Interface mutations in a minibinder against an ArsR family regulator

A lone tryptophan, set among the aliphatic side chains of a C-terminal helix, marked the binding site on the target, a bacterial ArsR family transcriptional regulator. All structures and binding outcomes described here were predicted computationally, not measured.

Target sequence: MNVLLKALNDPIRREILEMLKKGDLTAGEISSAFEVSKPTISHHLDLLRQAELVVSIKKGQYVYYSLNASMLEELLAWIMTLKK

Starting binder, 93 residues: DKEIQKAVNAAAKWLLKTFKKTAAMTKKEAKEVKKAEVEKTAKKYNKIIKLLKKLAKGLTTEEEKEQKAQLIVHAWLAKMFRDLLIDKVAAAQ

The two are predicted to dock like this:
């Protein structure tokens, strides 16, 4: 299973990415949308960051997470693996 | 099953081609695209999403686990690509 499939094969991580379409969010803001602990959300964000699907940016005293726009182009190539 | 594989392959080719068009679309092109064309494209995204989700539900064995995951994630990607098109056009108009 490739790195992108592993990172995306979790409904919470997919929902996190959908939230980030609308704008950058902190781990606390993302955690507020789920009934799971902040450490659990941080773990998911780390997995997304390791797969390069999100980036973290410090804005003042907070760390914000953003979609990695360049990774969307990589996802185009990955779609063709559905044939297998 | 060969008919199913042909449908999945056609969907994959259409998704790739259509998203490349969305990604290459300029702000000027997005401003000029007709609402009816966006709606037609979105409806085809929705048909593909429904197909992929239905196929994923049909895969129940441990040996099919990776293929099931691929179908679920591709259905999700199709949804993301549909929304990107809609949002890009809406932002330009």
């Amino acid at each position: 299973m490739n790195v992108l499939l592993k990172a995306l094969n979790d409904p919470i991580r997919r929902e996190i990415l959908e939230m980030l379409k609308k704008g950058d969010l902190t781990a606390g803001e993302i955690s507020s949308a789920f009934e799971v602990s902040k450490p659990t959300i941080s773990h998911h964000l780390d997995l997304l960051r390791q797969a390069e699907l999100v980036v973290s940016i410090k804005k003042g005293q907070y760390v914000y997470y953003s979609l990695n726009a360049s990774m969307l182009e990589e996802l185009l190539a990955w779609i063709m693996t559905l044939k297998k | 099953d060969k008919e199913i594989q042909k449908a999945v392959n056609a969907a994959a080719k259409w998704l790739l081609k259509t998203f490349k068009k969305t990604a290459a679309m300029t702000k000027k092109e997005a401003k000029e695209v007709k609402k009816a064309e966006v709606e037609k494209t979105a409806k085809k995204y929705n048909k593909i999403i429904k197909l992929l989700k239905k196929l994923a539900k049909g895969l129940t064995t441990e040996e099919e686990k990776e293929q099931k995951a691929q179908l679920i994630v591709h259905a999700w990607l199709a949804k993301m690509f549909r929304d990107l098109l809609i949002d890009k056009v809406a932002a330009a108009q």

In the starting model, binder helix 4 supplied most of the interface. Its V73, H74, L77 and F81 covered a hydrophobic surface that included target L5, L8, L75, L76, W78 and I79. Binder W76 lay against target L8, R14, L17 and E18, hydrogen bonding to the last, while binder K79 and D83 formed salt bridges with target E18 and K21, respectively. Binder helix 1 met target L76, M80 and L82. Each variant was made from, and compared with, the best binder so far, called the template.

(1) Q5Y with A69L seemed to hurt predicted binding. In helix 1, binder Y5 rested on target L82 and K83, where glutamine had only grazed K83. In helix 4, L69 kept the alanine's contact with target N9 and also reached target L5. Binder F19 lost target L76, but other contacts formed, so the contacts did not readily explain the decline. Neither mutation was kept.

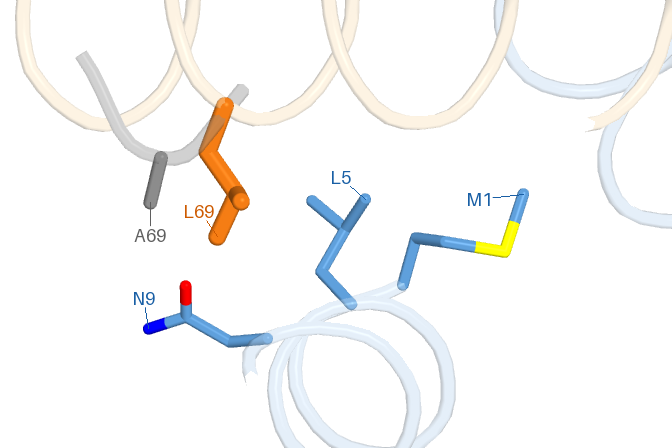
A69L beside target M1, L5 and N9, with the old side chain gray, the new one orange and target residues blue. These views use one predicted model apiece and draw its polar contacts as dashes; a bond that most other predictions lack is treated as absent in the text.

(2) With A12L and V73M, the binder was predicted to grip the target far less well. Binder A12 had sat at the edge of target I79, M80 and L82, and V73 against target L5, L8 and W78. The variant could not be placed reliably on the target. Either larger side chain may have crowded the interface, and both were discarded.

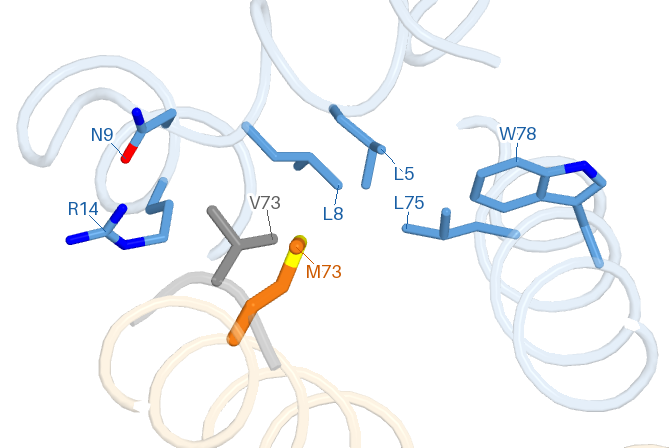
V73M with target L5, L8, N9, R14, L75 and W78.

(3) A11V with Q70D was a large predicted setback. Binder A11 had made no consistent target contact, Q70 had leaned on target L5, and no dependable arrangement of the new complex emerged. A short, charged aspartate might have been poorly suited to lie beside leucine, but an effect of valine on helix 1 could not be excluded. The template stood.

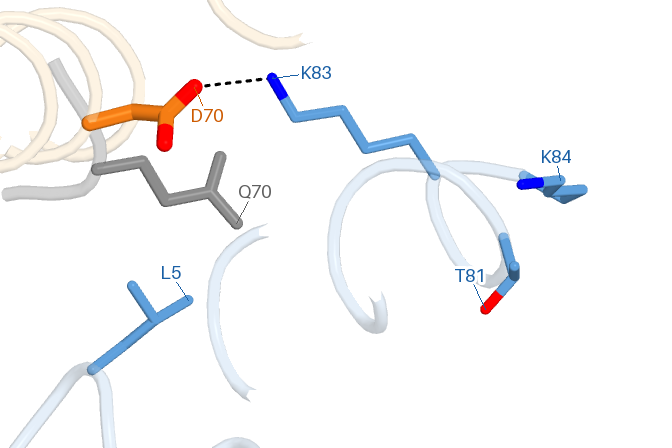
Q70D with target L5, T81, K83 and K84.

(4) With H74M and W76H, the binder ranked below the template in predicted binding. Binder M74 retained target I79 and gained target L76, but left target W78 and L82. Binder H76 hydrogen bonded to target E18 and the backbone of target R14, yet no longer reached target L8 or L17, and the binder shifted. The smaller ring may have given up more in hydrophobic burial than it recovered through polar contacts. The pair was not retained.

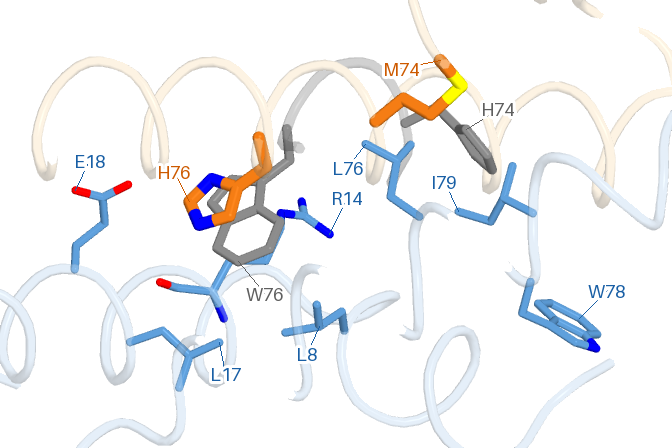
W76H and H74M with target L8, R14, L17, E18, L76, W78 and I79.

(5) For N9S with W76F, computed binding was down. Binder position 9 lost only a marginal contact with target K83. Binder F76 touched the same target residues as tryptophan had, but lacked the indole NH that had donated a hydrogen bond to target E18. Binder D83 also came close to that similarly charged glutamate. Either effect could have contributed, although N9S was not tested separately. The template was unchanged.

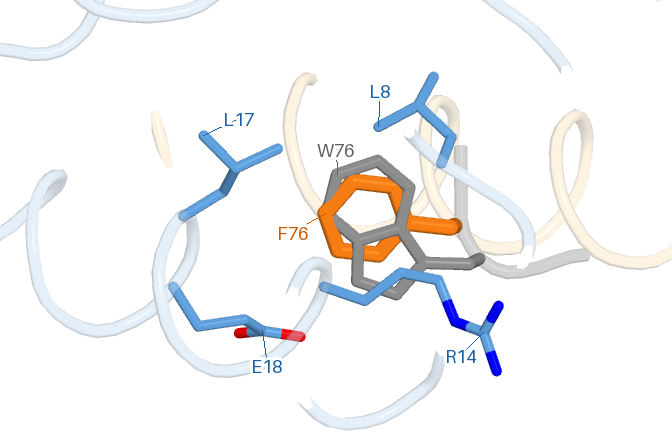
W76F with target L8, R14, L17 and E18.

(6) L52V with A69G hindered modelled binding. Binder position 52, in helix 3, had no persistent target contact before or after, while G69 only brushed target N9, on which alanine had rested. The binder moved, and its H74 lost target W78 and I79. Glycine may have loosened helix 4, or valine may have altered the binder's internal packing. Both were dropped.

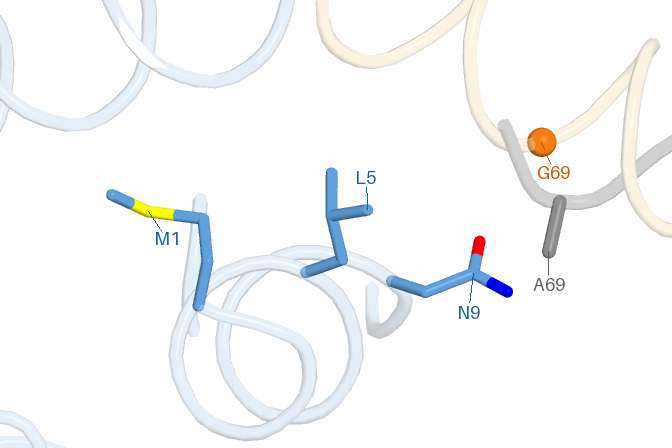
A69G with target M1, L5 and N9.

(7) L16E with L77I appeared to help predicted binding greatly. Binder E16 lay along target L76 and M80, as leucine had. Binder I77 kept target L75 and W78 and added target I79, suggesting that its β-branched shape suited this hydrophobic stretch of helix. Elsewhere, binder N9 hydrogen bonded to the backbone of target K84, and binder A12 and L52 engaged target K83 and L82, respectively. The gain could not be assigned to either mutation alone. This variant became the template.

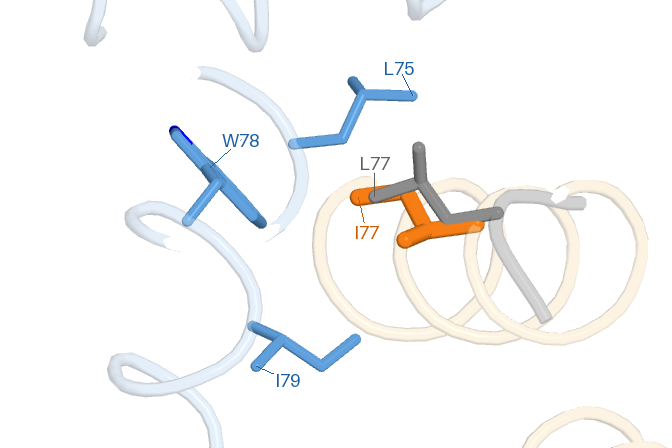
L77I with target L75, W78 and I79.

(8) With W76Q and F81Y, the binder's predicted grip was far weaker. Binder W76 had spanned target L8, R14, L17, E18 and L75, while F81 had covered target L75 and L76. No reliable complex was obtained for the variant. Removing the broad indole surface, or bringing a hydroxyl among leucines, could each have been costly. Neither mutation was carried forward.

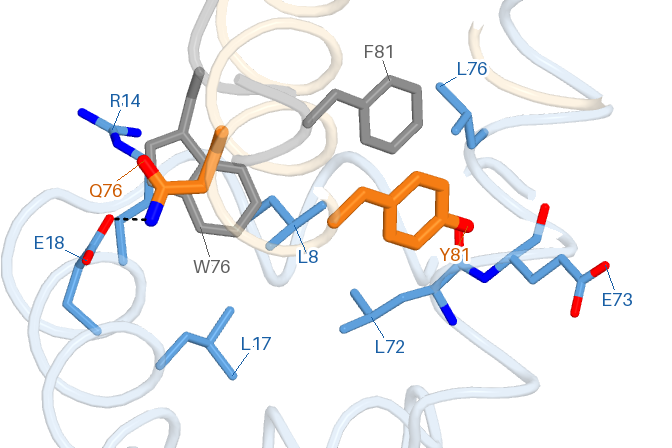
W76Q and F81Y with target L8, R14, L17, E18, L72, E73 and L76.

(9) K13D alone was a neutral change in the prediction. The binder's helix 1 lysine had made no lasting target contact, whereas aspartate lay against target K83 and formed a salt bridge with it. The charges were complementary, but such a pair may barely repay the cost of displacing water. The template remained variant 7.

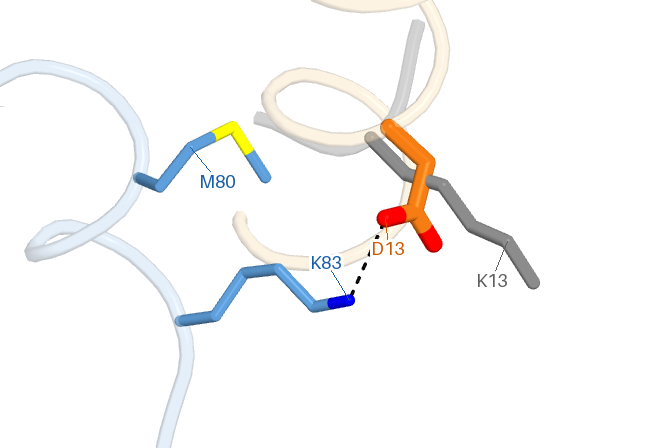
K13D with target M80 and K83.

(10) With K13D and L84Y, the binder ranked above the template in computed binding. Binder D13 again paired with target K83, and Y84, in helix 4, contacted target L72 as leucine had. Because K13D alone had been neutral, the gain pointed to L84Y, at least in the presence of D13. The aromatic ring may have covered the target leucine more fully, although it acquired no new partner. Both mutations entered the template.

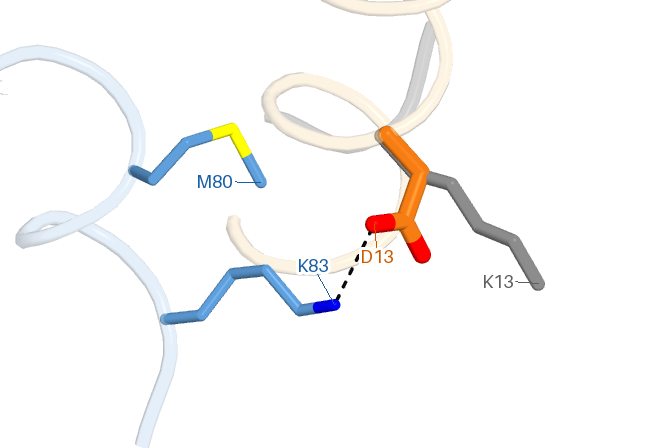
K13D shown beside target M80 and K83.

(11) For A12W with Y84K, predicted binding was flat. Binder W12 lay on target I79 and M80, whereas alanine had met target L82 and K83, and binder Q5 and V8 lost contacts with target L82. Binder K84 still touched target L72, presumably through its methylene chain. Either both substitutions were tolerated or their effects cancelled. The template kept A12 and Y84.

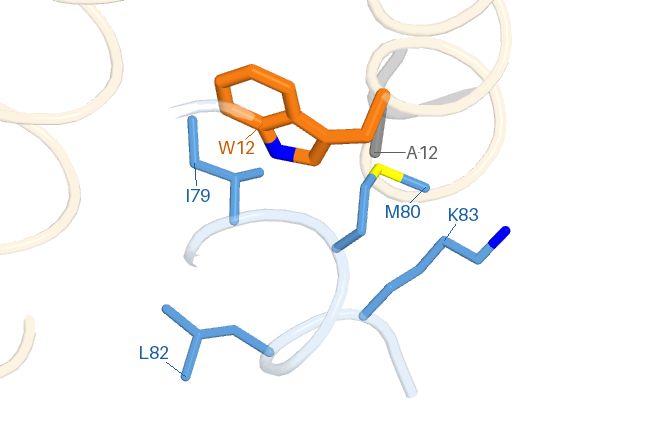
A12W with target I79, M80, L82 and K83.

(12) H74M on its own helped modelled binding. The binder's histidine had contacted target W78, I79 and L82, with hydrogen bonds to target T81 and the W78 backbone. Methionine kept only the packing against target I79 and L82, while binder Q70 gained target L82. A flexible, nonpolar side chain apparently suited this aliphatic patch well enough to outweigh the lost hydrogen bonds. The result also cast suspicion on W76H in variant 4, although that template had differed. H74M was carried forward.

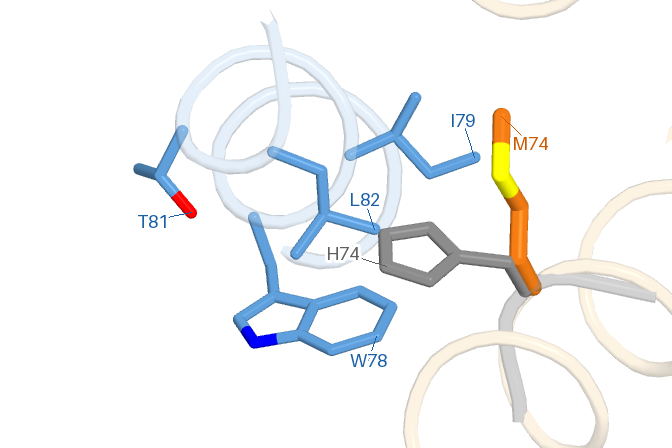
H74M with target W78, I79, T81 and L82.

(13) A12E with K20Y seemed not to matter for predicted binding. Binder E12 retained target K83 and added target I79, and Y20 lay on target L76 as lysine had. Earlier in helix 1, binder Q5, V8 and N9 lost contacts with target L82 or K83, possibly offsetting any benefit. Neither mutation was adopted.

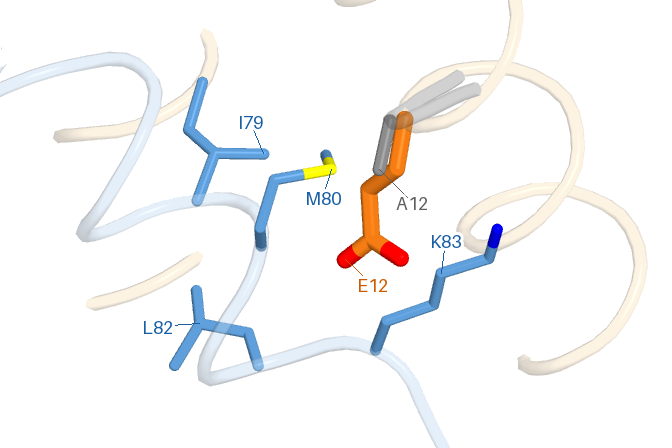
A12E with target I79, M80, L82 and K83.

(14) With W76H and I77L, the binder was expected to hold the target less well. Binder H76 preserved the hydrogen bond to target E18 but, as in variant 4, lost target L8 and L17. Binder L77 touched the same target residues as isoleucine, including I79, so that contact did not require β-branching. The smaller ring at position 76 was the likelier cause, though the two mutations were not separated. The template was retained.

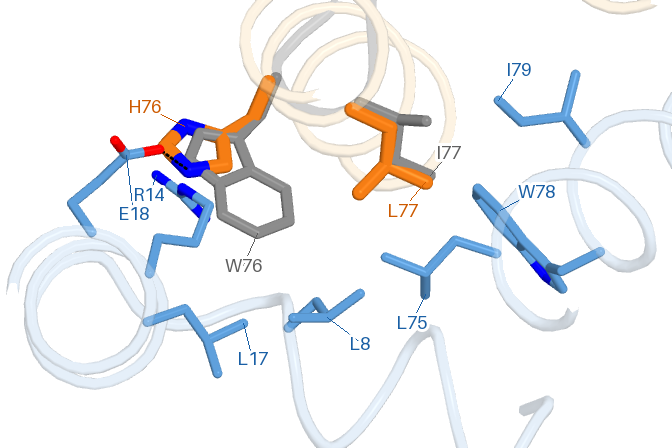
W76H and I77L with target L8, R14, L17, E18, L75, W78 and I79.

(15) E16D with V73A was computed to be a neutral change. Binder D16 still met target L76 and M80. Binder A73 kept target L8 and W78 but released target L5, which binder A69 picked up, while binder I77 reached target L8. Neighbouring residues may thus have compensated for the smaller side chain. The pair was not kept.

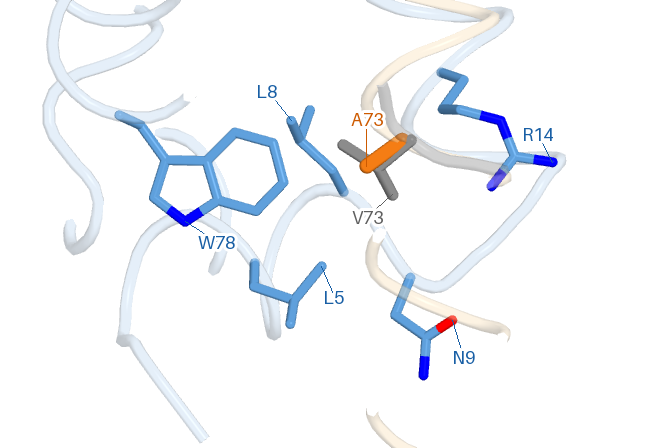
V73A with target L5, L8, N9, R14 and W78.

(16) With I72T, the binder ranked alongside the template in predicted binding. Both side chains at this helix 4 position made only glancing contact with target R14, which probably explained why the added polarity mattered little. The template kept I72.

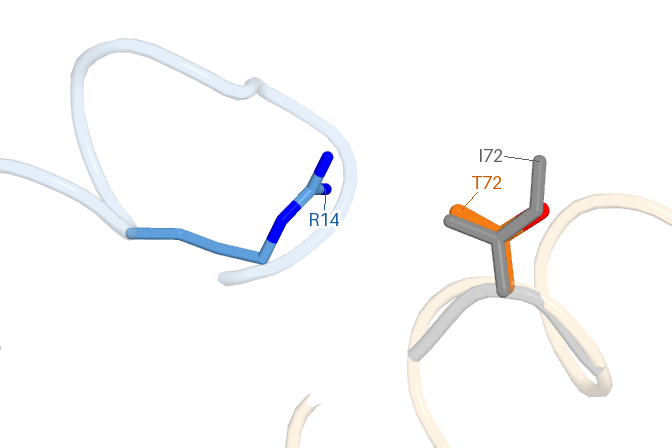
I72T with target R14.

The best design overall was variant 12, carrying K13D, L16E, H74M, L77I and L84Y. It ranked far above the starting binder in predicted binding, and its interface was modelled with confidence.

Final sequence: DKEIQKAVNAAADWLEKTFKKTAAMTKKEAKEVKKAEVEKTAKKYNKIIKLLKKLAKGLTTEEEKEQKAQLIVMAWIAKMFRDYLIDKVAAAQ

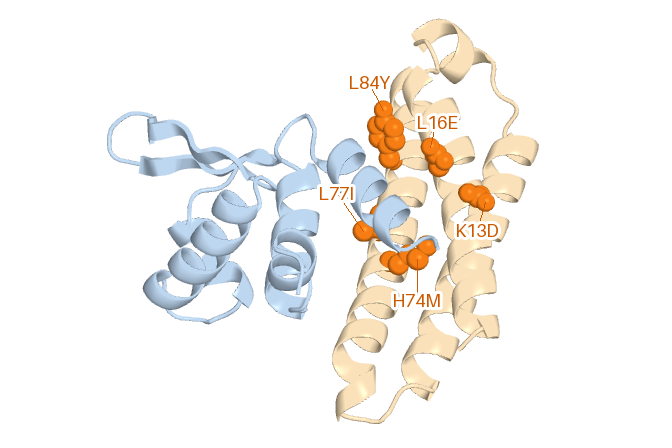
The whole final complex, with the target pale blue, the binder pale orange and side chains that differ from the start as orange spheres.

Taken together, the predictions favored a binder whose helix 4 presented a largely nonpolar face to the surface around target W78. This face comprised a small side chain at position 73, methionine at 74 against target I79 and L82, isoleucine at 77 (beneficial together with L16E), and F81 and Y84 near target L72. At binder position 76 they favored tryptophan, which both reached target L8 and L17 and hydrogen bonded to target E18. Every variant that replaced it fared worse, though each carried a second mutation. Binder K79 and D83, never varied, complemented target E18 and K21. Helix 1 followed the target's C-terminal end and accepted acidic residues at 12, 13 and 16, although the salt bridge to target K83 alone brought no predicted gain. On the evidence of paired mutations only, the predictions argued against smaller residues at binder position 76, methionine at 73, aspartate at 70, and leucine or glycine at 69.